A phenylalanine in a surface loop of the target lies against the framework of a nanobody, marking a site where loops meet the hydrophobic face of a short helix. The target is the Defence against restriction A N-terminal domain-containing protein from Providencia, or possibly one domain of it. All structures and binding outcomes described here are computed rather than measured.

Target sequence: MALVKILASNIFAGAGFQKLEVGTVYDIEDTLAEKFIADGKAEKSSERKGVKLEFEVATPSKSDNSSDLSSELEEANHRIIELEEKVNSLATDLESAVKASGELNNQIASKDEEIAALKAELEEAKAKKAK

Starting nanobody sequence: EVQLVESGGGVVQPGRSLRLSCAASGFTISDSNLHWVRQAPGKGLEWIGNIRSSGIINYNPSLKSLVTISRDDSTNTLYLQMNSLRAEDTAIYYCAKDFGLDYYYPYRFVLDYWGKGTLVTVSS

Backbone model:
Amino acid sequence: MALVKILASNIFAGAGFQKLEVGTVYDIEDTLAEKFIADGKAEKSSERKGVKLEFEVATPSKSDNSSDLSSELEEANHRIIELEEKVNSLATDLESAVKASGELNNQIASKDEEIAALKAELEEAKAKKAK
Amino acid sequence: EVQLVESGGGVVQPGRSLRLSCAASGFTISDSNLHWVRQAPGKGLEWIGNIRSSGIINYNPSLKSLVTISRDDSTNTLYLQMNSLRAEDTAIYYCAKDFGLDYYYPYRFVLDYWGKGTLVTVSS
């Protein structure tokens, strides 16, 4: 987690459309923070606290004293997070595989064109020898 | 500079279909994840769906039977096909560019570039 101050407007996070406020410091995952900074959308902050993104808050506060239900809810939330990480990893792998398949198909098409050109050259050479 | 320009909105009768376009410039849409979002009058933003750089498409489950997302890489244009339109589909429709989180997750996205929107009014 890293603390960054947002510099750009009109940035919305998640399907809940949390609007990121210019000048507000957010406490966010390192990878996201690095990309914000690299794109010039945020800068590192020396603040001790920052606003959490709603989609990174996977588990509600345990301030509710209903302990048996709270324990079951927390276990379910941990399982949801674990499954979401697996889904995300598999989706990334699938995206890579689809891109690789597309690249191979392009290579096949290119080689087919090359083969056709070589066949045409071969037929031309044959015609010249036959007189 | 990244720009997104929606078009194709207008007044349409209930039950009809409408296709919206989003012309992109300043980037190649096949290298990005793009989203459709709408906002009904007096309401919050509602995610419609996205198309990932790989071509994988995800929809808001509540809208899945009503919409189809596609793109044309040769014209750098994103499309939203809407069918069987109802009065509740009256909204400003936006296309938006994903910030570049490189993994699939329907609600863990960051939208940093937006078009100005195109108004769709469904009225009899």

Numbering runs sequentially along each chain and follows no antibody scheme. The binder's framework residues Val37, Leu45, Trp47 and Trp114 gather around that phenylalanine, target Phe17. The binder's third hypervariable loop, CDR3, pairs its backbone with target Phe12 and Gly14, covers target Leu32, Lys35, Phe36 and Phe55, and makes polar contacts with target Lys41.

## Variant 1: Leu111Met

With Leu111Met, the binder is predicted to underperform the starting design by a wide margin. Binder Leu111 makes a backbone hydrogen bond with target Phe12, whereas the variant cannot be placed reliably on the target. Methionine has the same backbone groups, so its longer, unbranched side chain may support the loop's conformation less well.

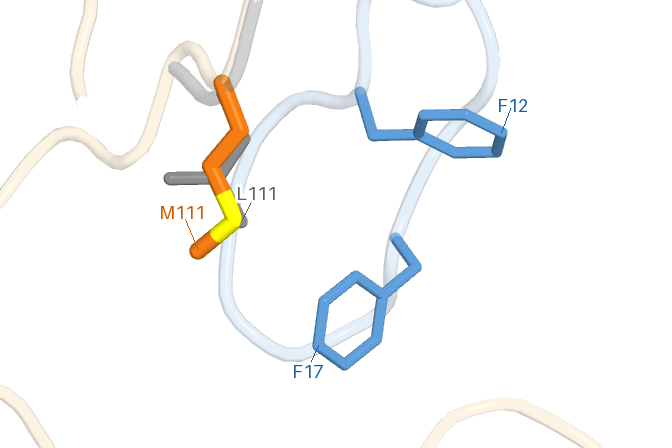
Leu111Met is shown near target Phe12 and Phe17, with the old side chain gray, the new one orange and target residues blue. These views use one predicted model apiece and draw its polar contacts as dashes; the discussion ignores those that don't recur across predictions.

## Variant 2: Ser54Tyr and Tyr103Ala

The predicted consequence of Ser54Tyr with Tyr103Ala is preserved binding. Position 54, in CDR2, makes no lasting contact with either side chain, and alanine gives up the contact of Tyr103 with target Asn88. The binder shifts and its Tyr113 leaves target Lys41, at no evident net cost. The starting design is retained.

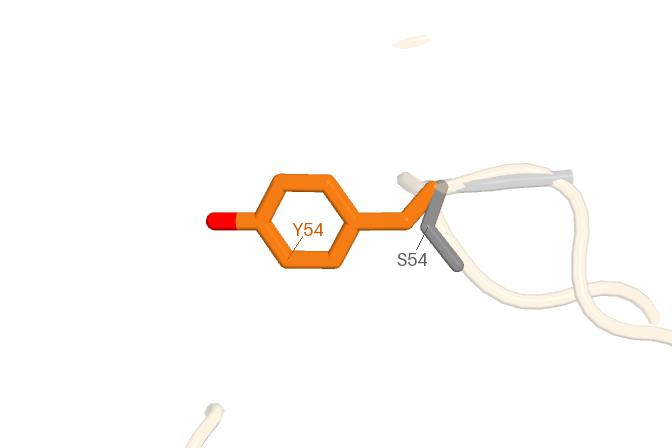
Ser54Tyr is shown with no target residue close enough to draw.

## Variant 3: Ser54Trp and Tyr103Gln

Carrying Ser54Trp and Tyr103Gln, the binder forms a modelled interaction that roughly matches that of the starting design. In a shifted pose, the large Trp54 reaches target Glu84, while position 103 again loses target Asn88. These changes may cancel, or both may matter little, and neither is kept.

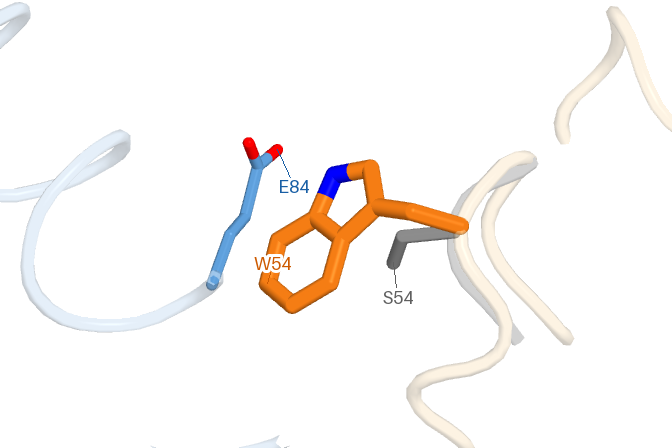
Ser54Trp is shown beside target Glu84.

## Variant 4: Tyr105Lys

With Tyr105Lys present, the binder's hold is expected to stay about the same. Tyrosine rests against target Glu84, but lysine only grazes target Asn88 and forms no salt bridge with the glutamate. A nearby opposite charge does not guarantee an ion pair. Tyrosine stays.

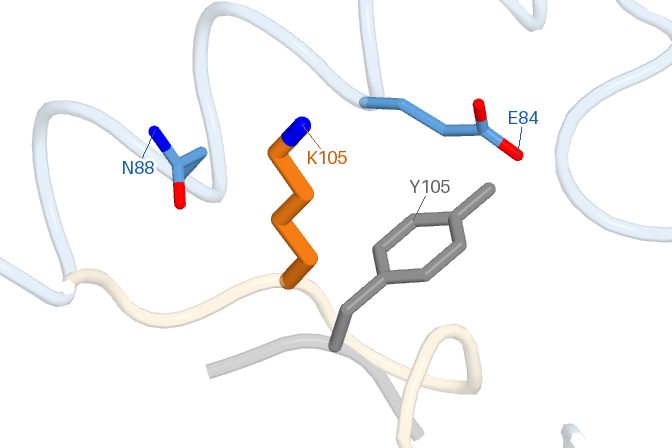
Tyr105Lys is shown with target Glu84 and Asn88.

## Variant 5: Asp102Ser and Tyr103Thr

Against the starting design, the variant with Asp102Ser and Tyr103Thr loses on predicted affinity. Beforehand, Asp102 has no stable target partner and Tyr103 meets target Asn88; afterwards, the pose is too uncertain to interpret. Other replacements of Tyr103 are tolerated, so Asp102 may help shape the loop, although threonine could also be responsible.

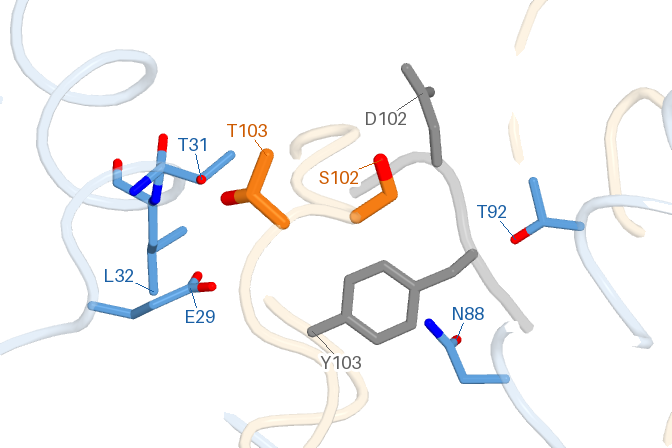
Asp102Ser and Tyr103Thr are shown with target Glu29, Thr31, Leu32, Asn88 and Thr92.

## Variant 6: Arg52Tyr

Assessed with Arg52Tyr, the binder is predicted to perform like the starting design. The pose moves, but neither side chain engages the target consistently, which may explain why removing the charge matters so little. Arginine stays.

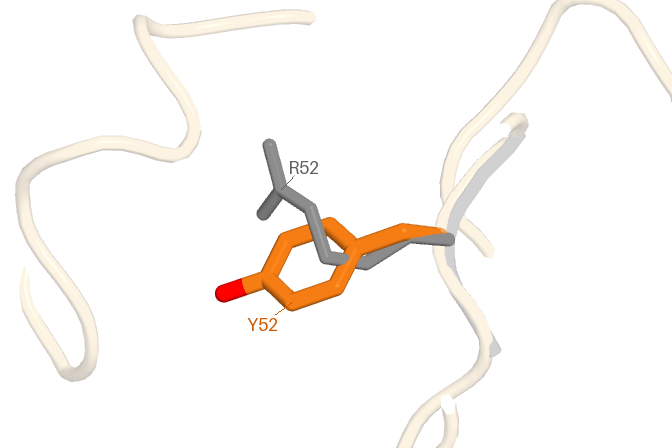
Arg52Tyr is shown without any target residue in drawing range.

## Variant 7: Leu101Ile and Val110Ile

The computed consequence of Leu101Ile with Val110Ile is strengthened binding. Position 101 remains on target Leu32. Val110 touches target Leu32, Phe36 and Phe55, whereas Ile110, in an adjusted pose, touches target Ala13 and Phe55.

Both substitutions preserve hydrophobicity while altering shape: one moves a branch toward the backbone, and the other adds a carbon. A closer fit to this nonpolar patch is plausible, though neither can be credited alone. This becomes the best design so far and the basis for further substitutions.

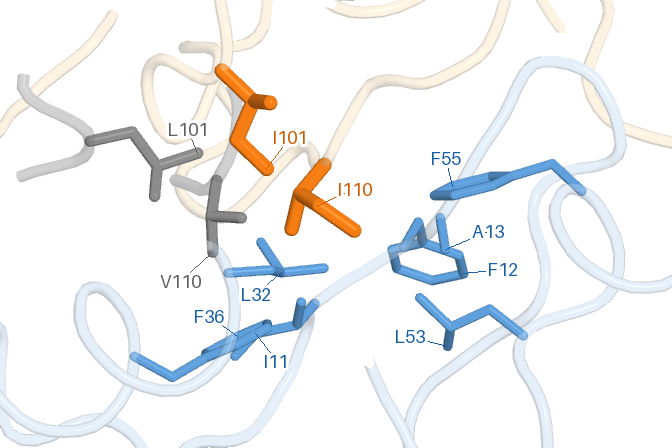
Leu101Ile and Val110Ile are shown among target residues including Ala13, Leu32, Phe36 and Phe55.

## Variant 8: Tyr103Arg and Tyr105Arg

Carrying Tyr103Arg and Tyr105Arg, the binder forms a weaker predicted interaction than the best design so far. The tyrosines only brush target Ile81, Glu84 and Asn88. Arg103 finds no lasting partner, and Arg105 lies against target Glu84. New contacts appear elsewhere, including a salt bridge from binder Arg108 to target Glu29, so the contacts do not explain the decline.

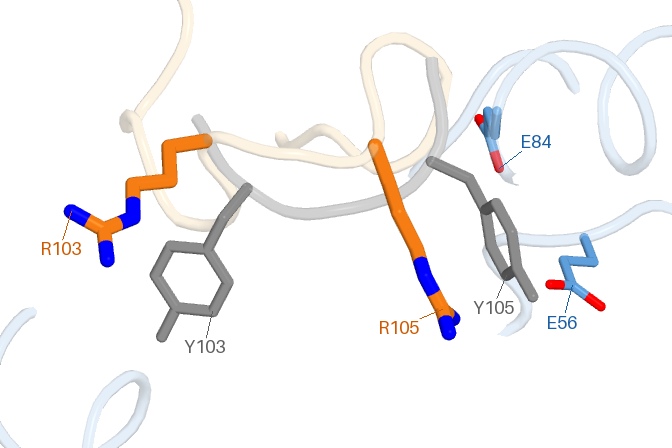
Tyr103Arg and Tyr105Arg are shown with target Glu56 and Glu84.

## Variant 9: Phe99His and Tyr113Asp

When Phe99His and Tyr113Asp are present, the binder's hold is expected to loosen. His99 keeps the contacts of phenylalanine with target Lys35, Phe36 and Asp39 but loses Leu32 and Lys41, and binder Ile101 also leaves Leu32. Asp113 trades the tyrosine's packing and hydrogen bond with target Lys41 for a salt bridge. The ion pair may not repay the lost nonpolar contact, but the two effects cannot be separated.

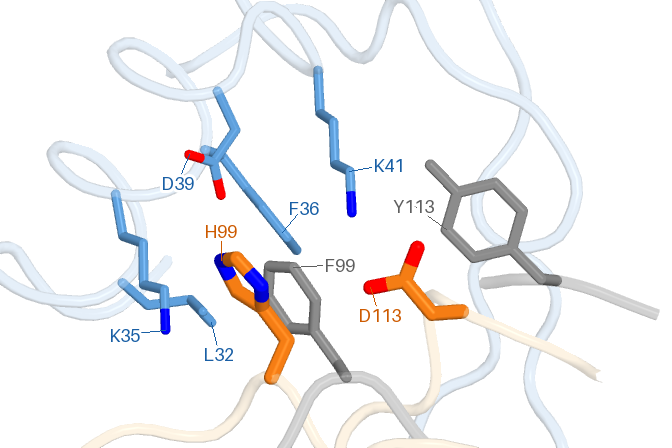
Phe99His and Tyr113Asp are shown with target Leu32, Lys35, Phe36, Asp39 and Lys41.

## Variant 10: Tyr104Arg and Ile110Asn

Against the best design so far, the variant with Tyr104Arg and Ile110Asn loses heavily on predicted affinity, and no dependable pose emerges. Tyr104 merely skims target Glu84, while Ile110 sits against target Ala13 and Phe55. Asparagine is therefore the likelier cause, since burying an amide without hydrogen-bond partners is costly, but arginine may contribute.

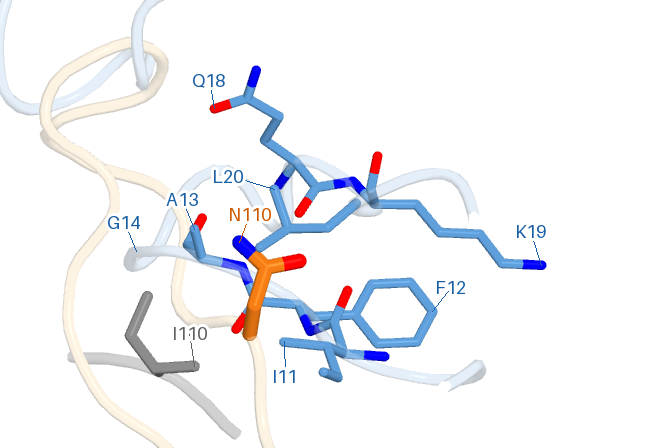
Ile110Asn is shown near target residues including Ile11, Phe12, Ala13 and Gly14.

## Variant 11: Asn58Tyr

With Asn58Tyr, the binder is predicted to perform like the best design so far. This CDR2 position has no persistent target contact before or after. Binder Ile101 gains contact with target Lys35, and binder Tyr103 a hydrogen bond to target Glu29, without evident benefit. The substitution is not kept.

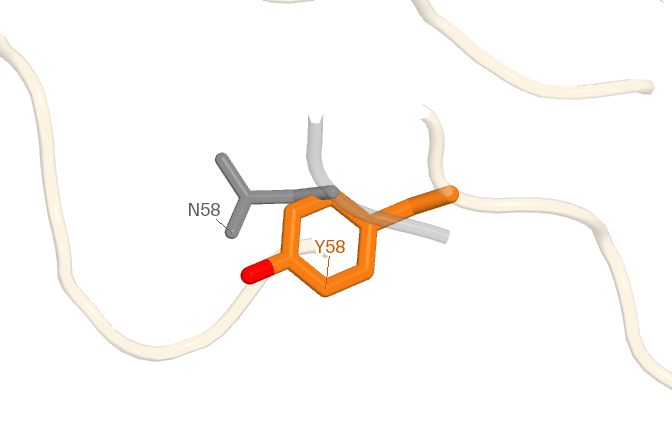
Asn58Tyr is shown with no target residue near enough to include.

## Variant 12: Gly100Phe and Asp112Glu

The modelled consequence of Gly100Phe with Asp112Glu is weakened binding. Gly100 lightly touches target Lys35, whereas Phe100 finds no steady partner in the shifted pose. Glu112 keeps the salt bridge to target Lys41 but brings its negative charge near target Asp39. Either that repulsion or the loss of glycine's backbone freedom could contribute.

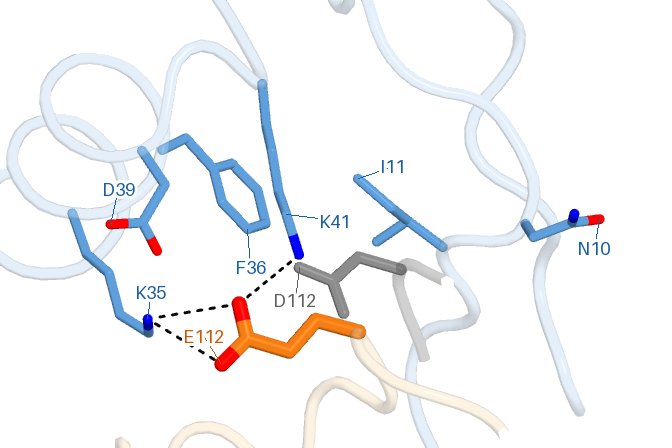
Asp112Glu is shown among target residues including Asp39 and Lys41.

## Variant 13: Tyr107Asn and Arg108Phe

Carrying Tyr107Asn and Arg108Phe, the binder forms a predicted interaction about equal to that of the best design so far. Position 107 exchanges packing against target Ala15 for a backbone hydrogen bond with it. Phe108 still lies on target Phe55 but lacks arginine's hydrogen bond to that residue's backbone, and binder Tyr103 also moves onto Phe55. The exchanges appear to balance, and neither substitution is adopted.

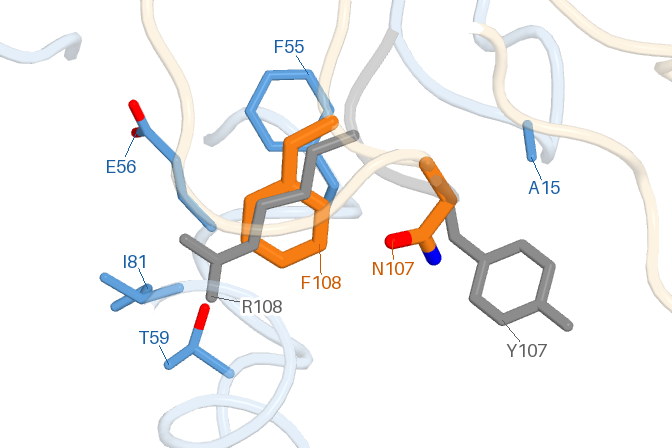
Tyr107Asn and Arg108Phe are shown with target residues including Ala15 and Phe55.

## Variant 14: Tyr104Ile and Tyr105Ser

Provided Tyr104Ile and Tyr105Ser are present, the binder's hold is expected to tighten. The tyrosines make only glancing contacts around target Ile81 and Glu84; Ile104 just reaches target Val87, and Ser105 has no stable partner. The gains lie elsewhere: as the pose shifts, binder Ile101 meets target Lys35, binder Tyr103 meets target Phe55, and binder Ile110 meets target Leu32. Smaller side chains may let the loop settle onto the hydrophobic patch. Both substitutions are carried forward.

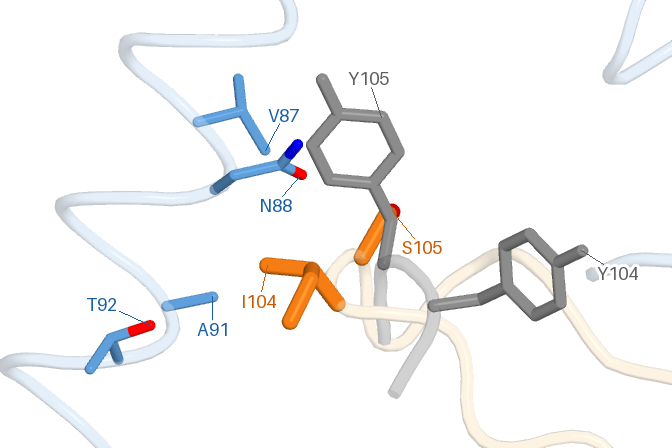
Tyr104Ile and Tyr105Ser are shown with target Val87, Asn88, Ala91 and Thr92.

## Variant 15: Phe99Ile

Against the best design so far, the Phe99Ile variant wins on predicted affinity. Isoleucine keeps the packing with target Leu32, Lys35 and Phe36, while giving up contact with target Asp39 and Lys41 and a backbone hydrogen bond to Lys35. Binder Asp112 swaps its salt bridge with target Lys41 for a backbone hydrogen bond, and binder Trp114 gains packing against target Asn10.

This single substitution can take the credit and is kept. A compact aliphatic group seems to suit the helix face better than a ring extending toward charged residues.

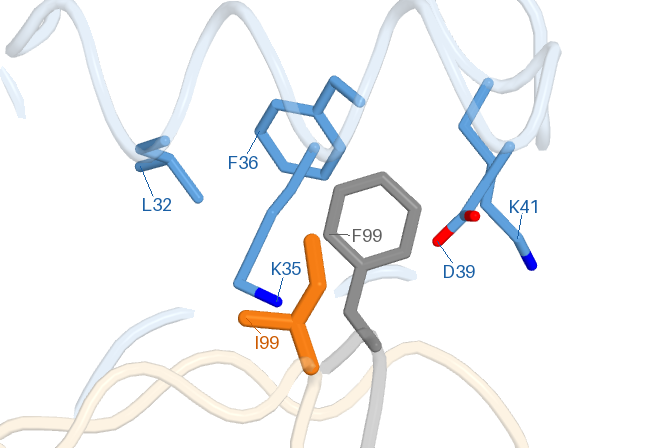
Phe99Ile is shown with target Leu32, Lys35, Phe36, Asp39 and Lys41.

## Variant 16: Ile104Val

Assessed with Ile104Val, the binder is predicted to perform like the best design so far. Ile104 now has no consistent target contact, and the smaller valine rests against target Glu84. This peripheral contact apparently adds little, and isoleucine stays.

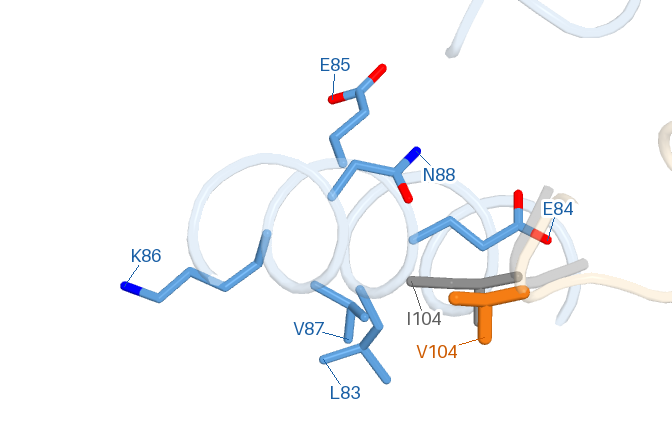
Ile104Val is shown beside the target segment from Leu83 to Asn88.

## Variant 17: Ile101Asn

The predicted consequence of Ile101Asn is greatly weakened binding. Isoleucine covers target Thr31, Leu32 and Lys35, whereas asparagine scarcely reaches Lys35. New hydrogen bonds, from the binder's Gly100 backbone to target Lys35 and from binder Tyr103 to target Glu56, do not compensate. Since leucine and isoleucine both serve here, hydrophobic coverage is probably the requirement.

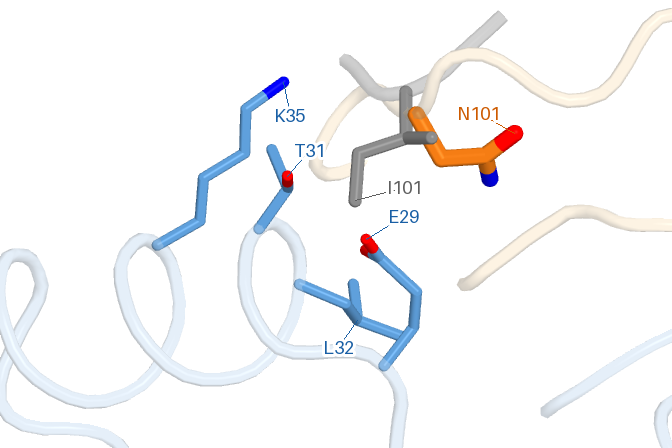
Ile101Asn is shown with target Glu29, Thr31, Leu32 and Lys35.

## What the target favors

The best design overall is variant 15, which carries Phe99Ile, Leu101Ile, Tyr104Ile, Tyr105Ser and Val110Ile. It is predicted to bind far better than the starting design, and its interface is modelled with confidence.

Final sequence: EVQLVESGGGVVQPGRSLRLSCAASGFTISDSNLHWVRQAPGKGLEWIGNIRSSGIINYNPSLKSLVTISRDDSTNTLYLQMNSLRAEDTAIYYCAKDIGIDYISPYRFILDYWGKGTLVTVSS

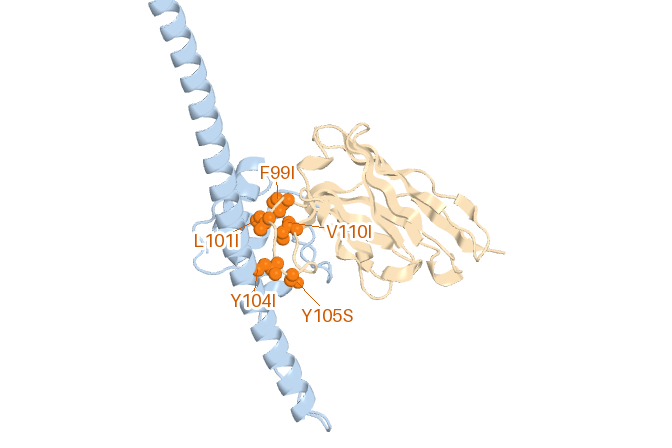
The final complex is shown with the target pale blue, the binder pale orange and the side chains that differ from the start as orange spheres.

The predictions favor branched aliphatic side chains at binder positions 99, 101 and 110, where isoleucines together cover target Leu32, Lys35, Phe36 and Phe55. Every variant that puts a polar residue at one of these positions fares worse, although only Ile101Asn isolates the effect.

The favored design also pairs the backbone of binder residues 107, 109 and 111 with target Ala15, Gly14 and Phe12, with leucine strongly preferred to methionine at 111. Hydrophobic framework residues 37, 45, 47 and 114 surround target Phe17, though no variant tests them. Binder Asp112 and Tyr113 remain against target Lys41, where a salt bridge appears dispensable.

At the periphery, the predictions favor the smaller isoleucine and serine over tyrosines at binder positions 104 and 105, and they are largely indifferent to the CDR2 substitutions tried. They disfavor paired arginines at 103 and 105, and they suggest caution with Gly100 and Asp102, each replaced only alongside another residue. Above all, they favor keeping a well-fitted nonpolar surface against the target's helix over trading it for hydrogen bonds or ion pairs.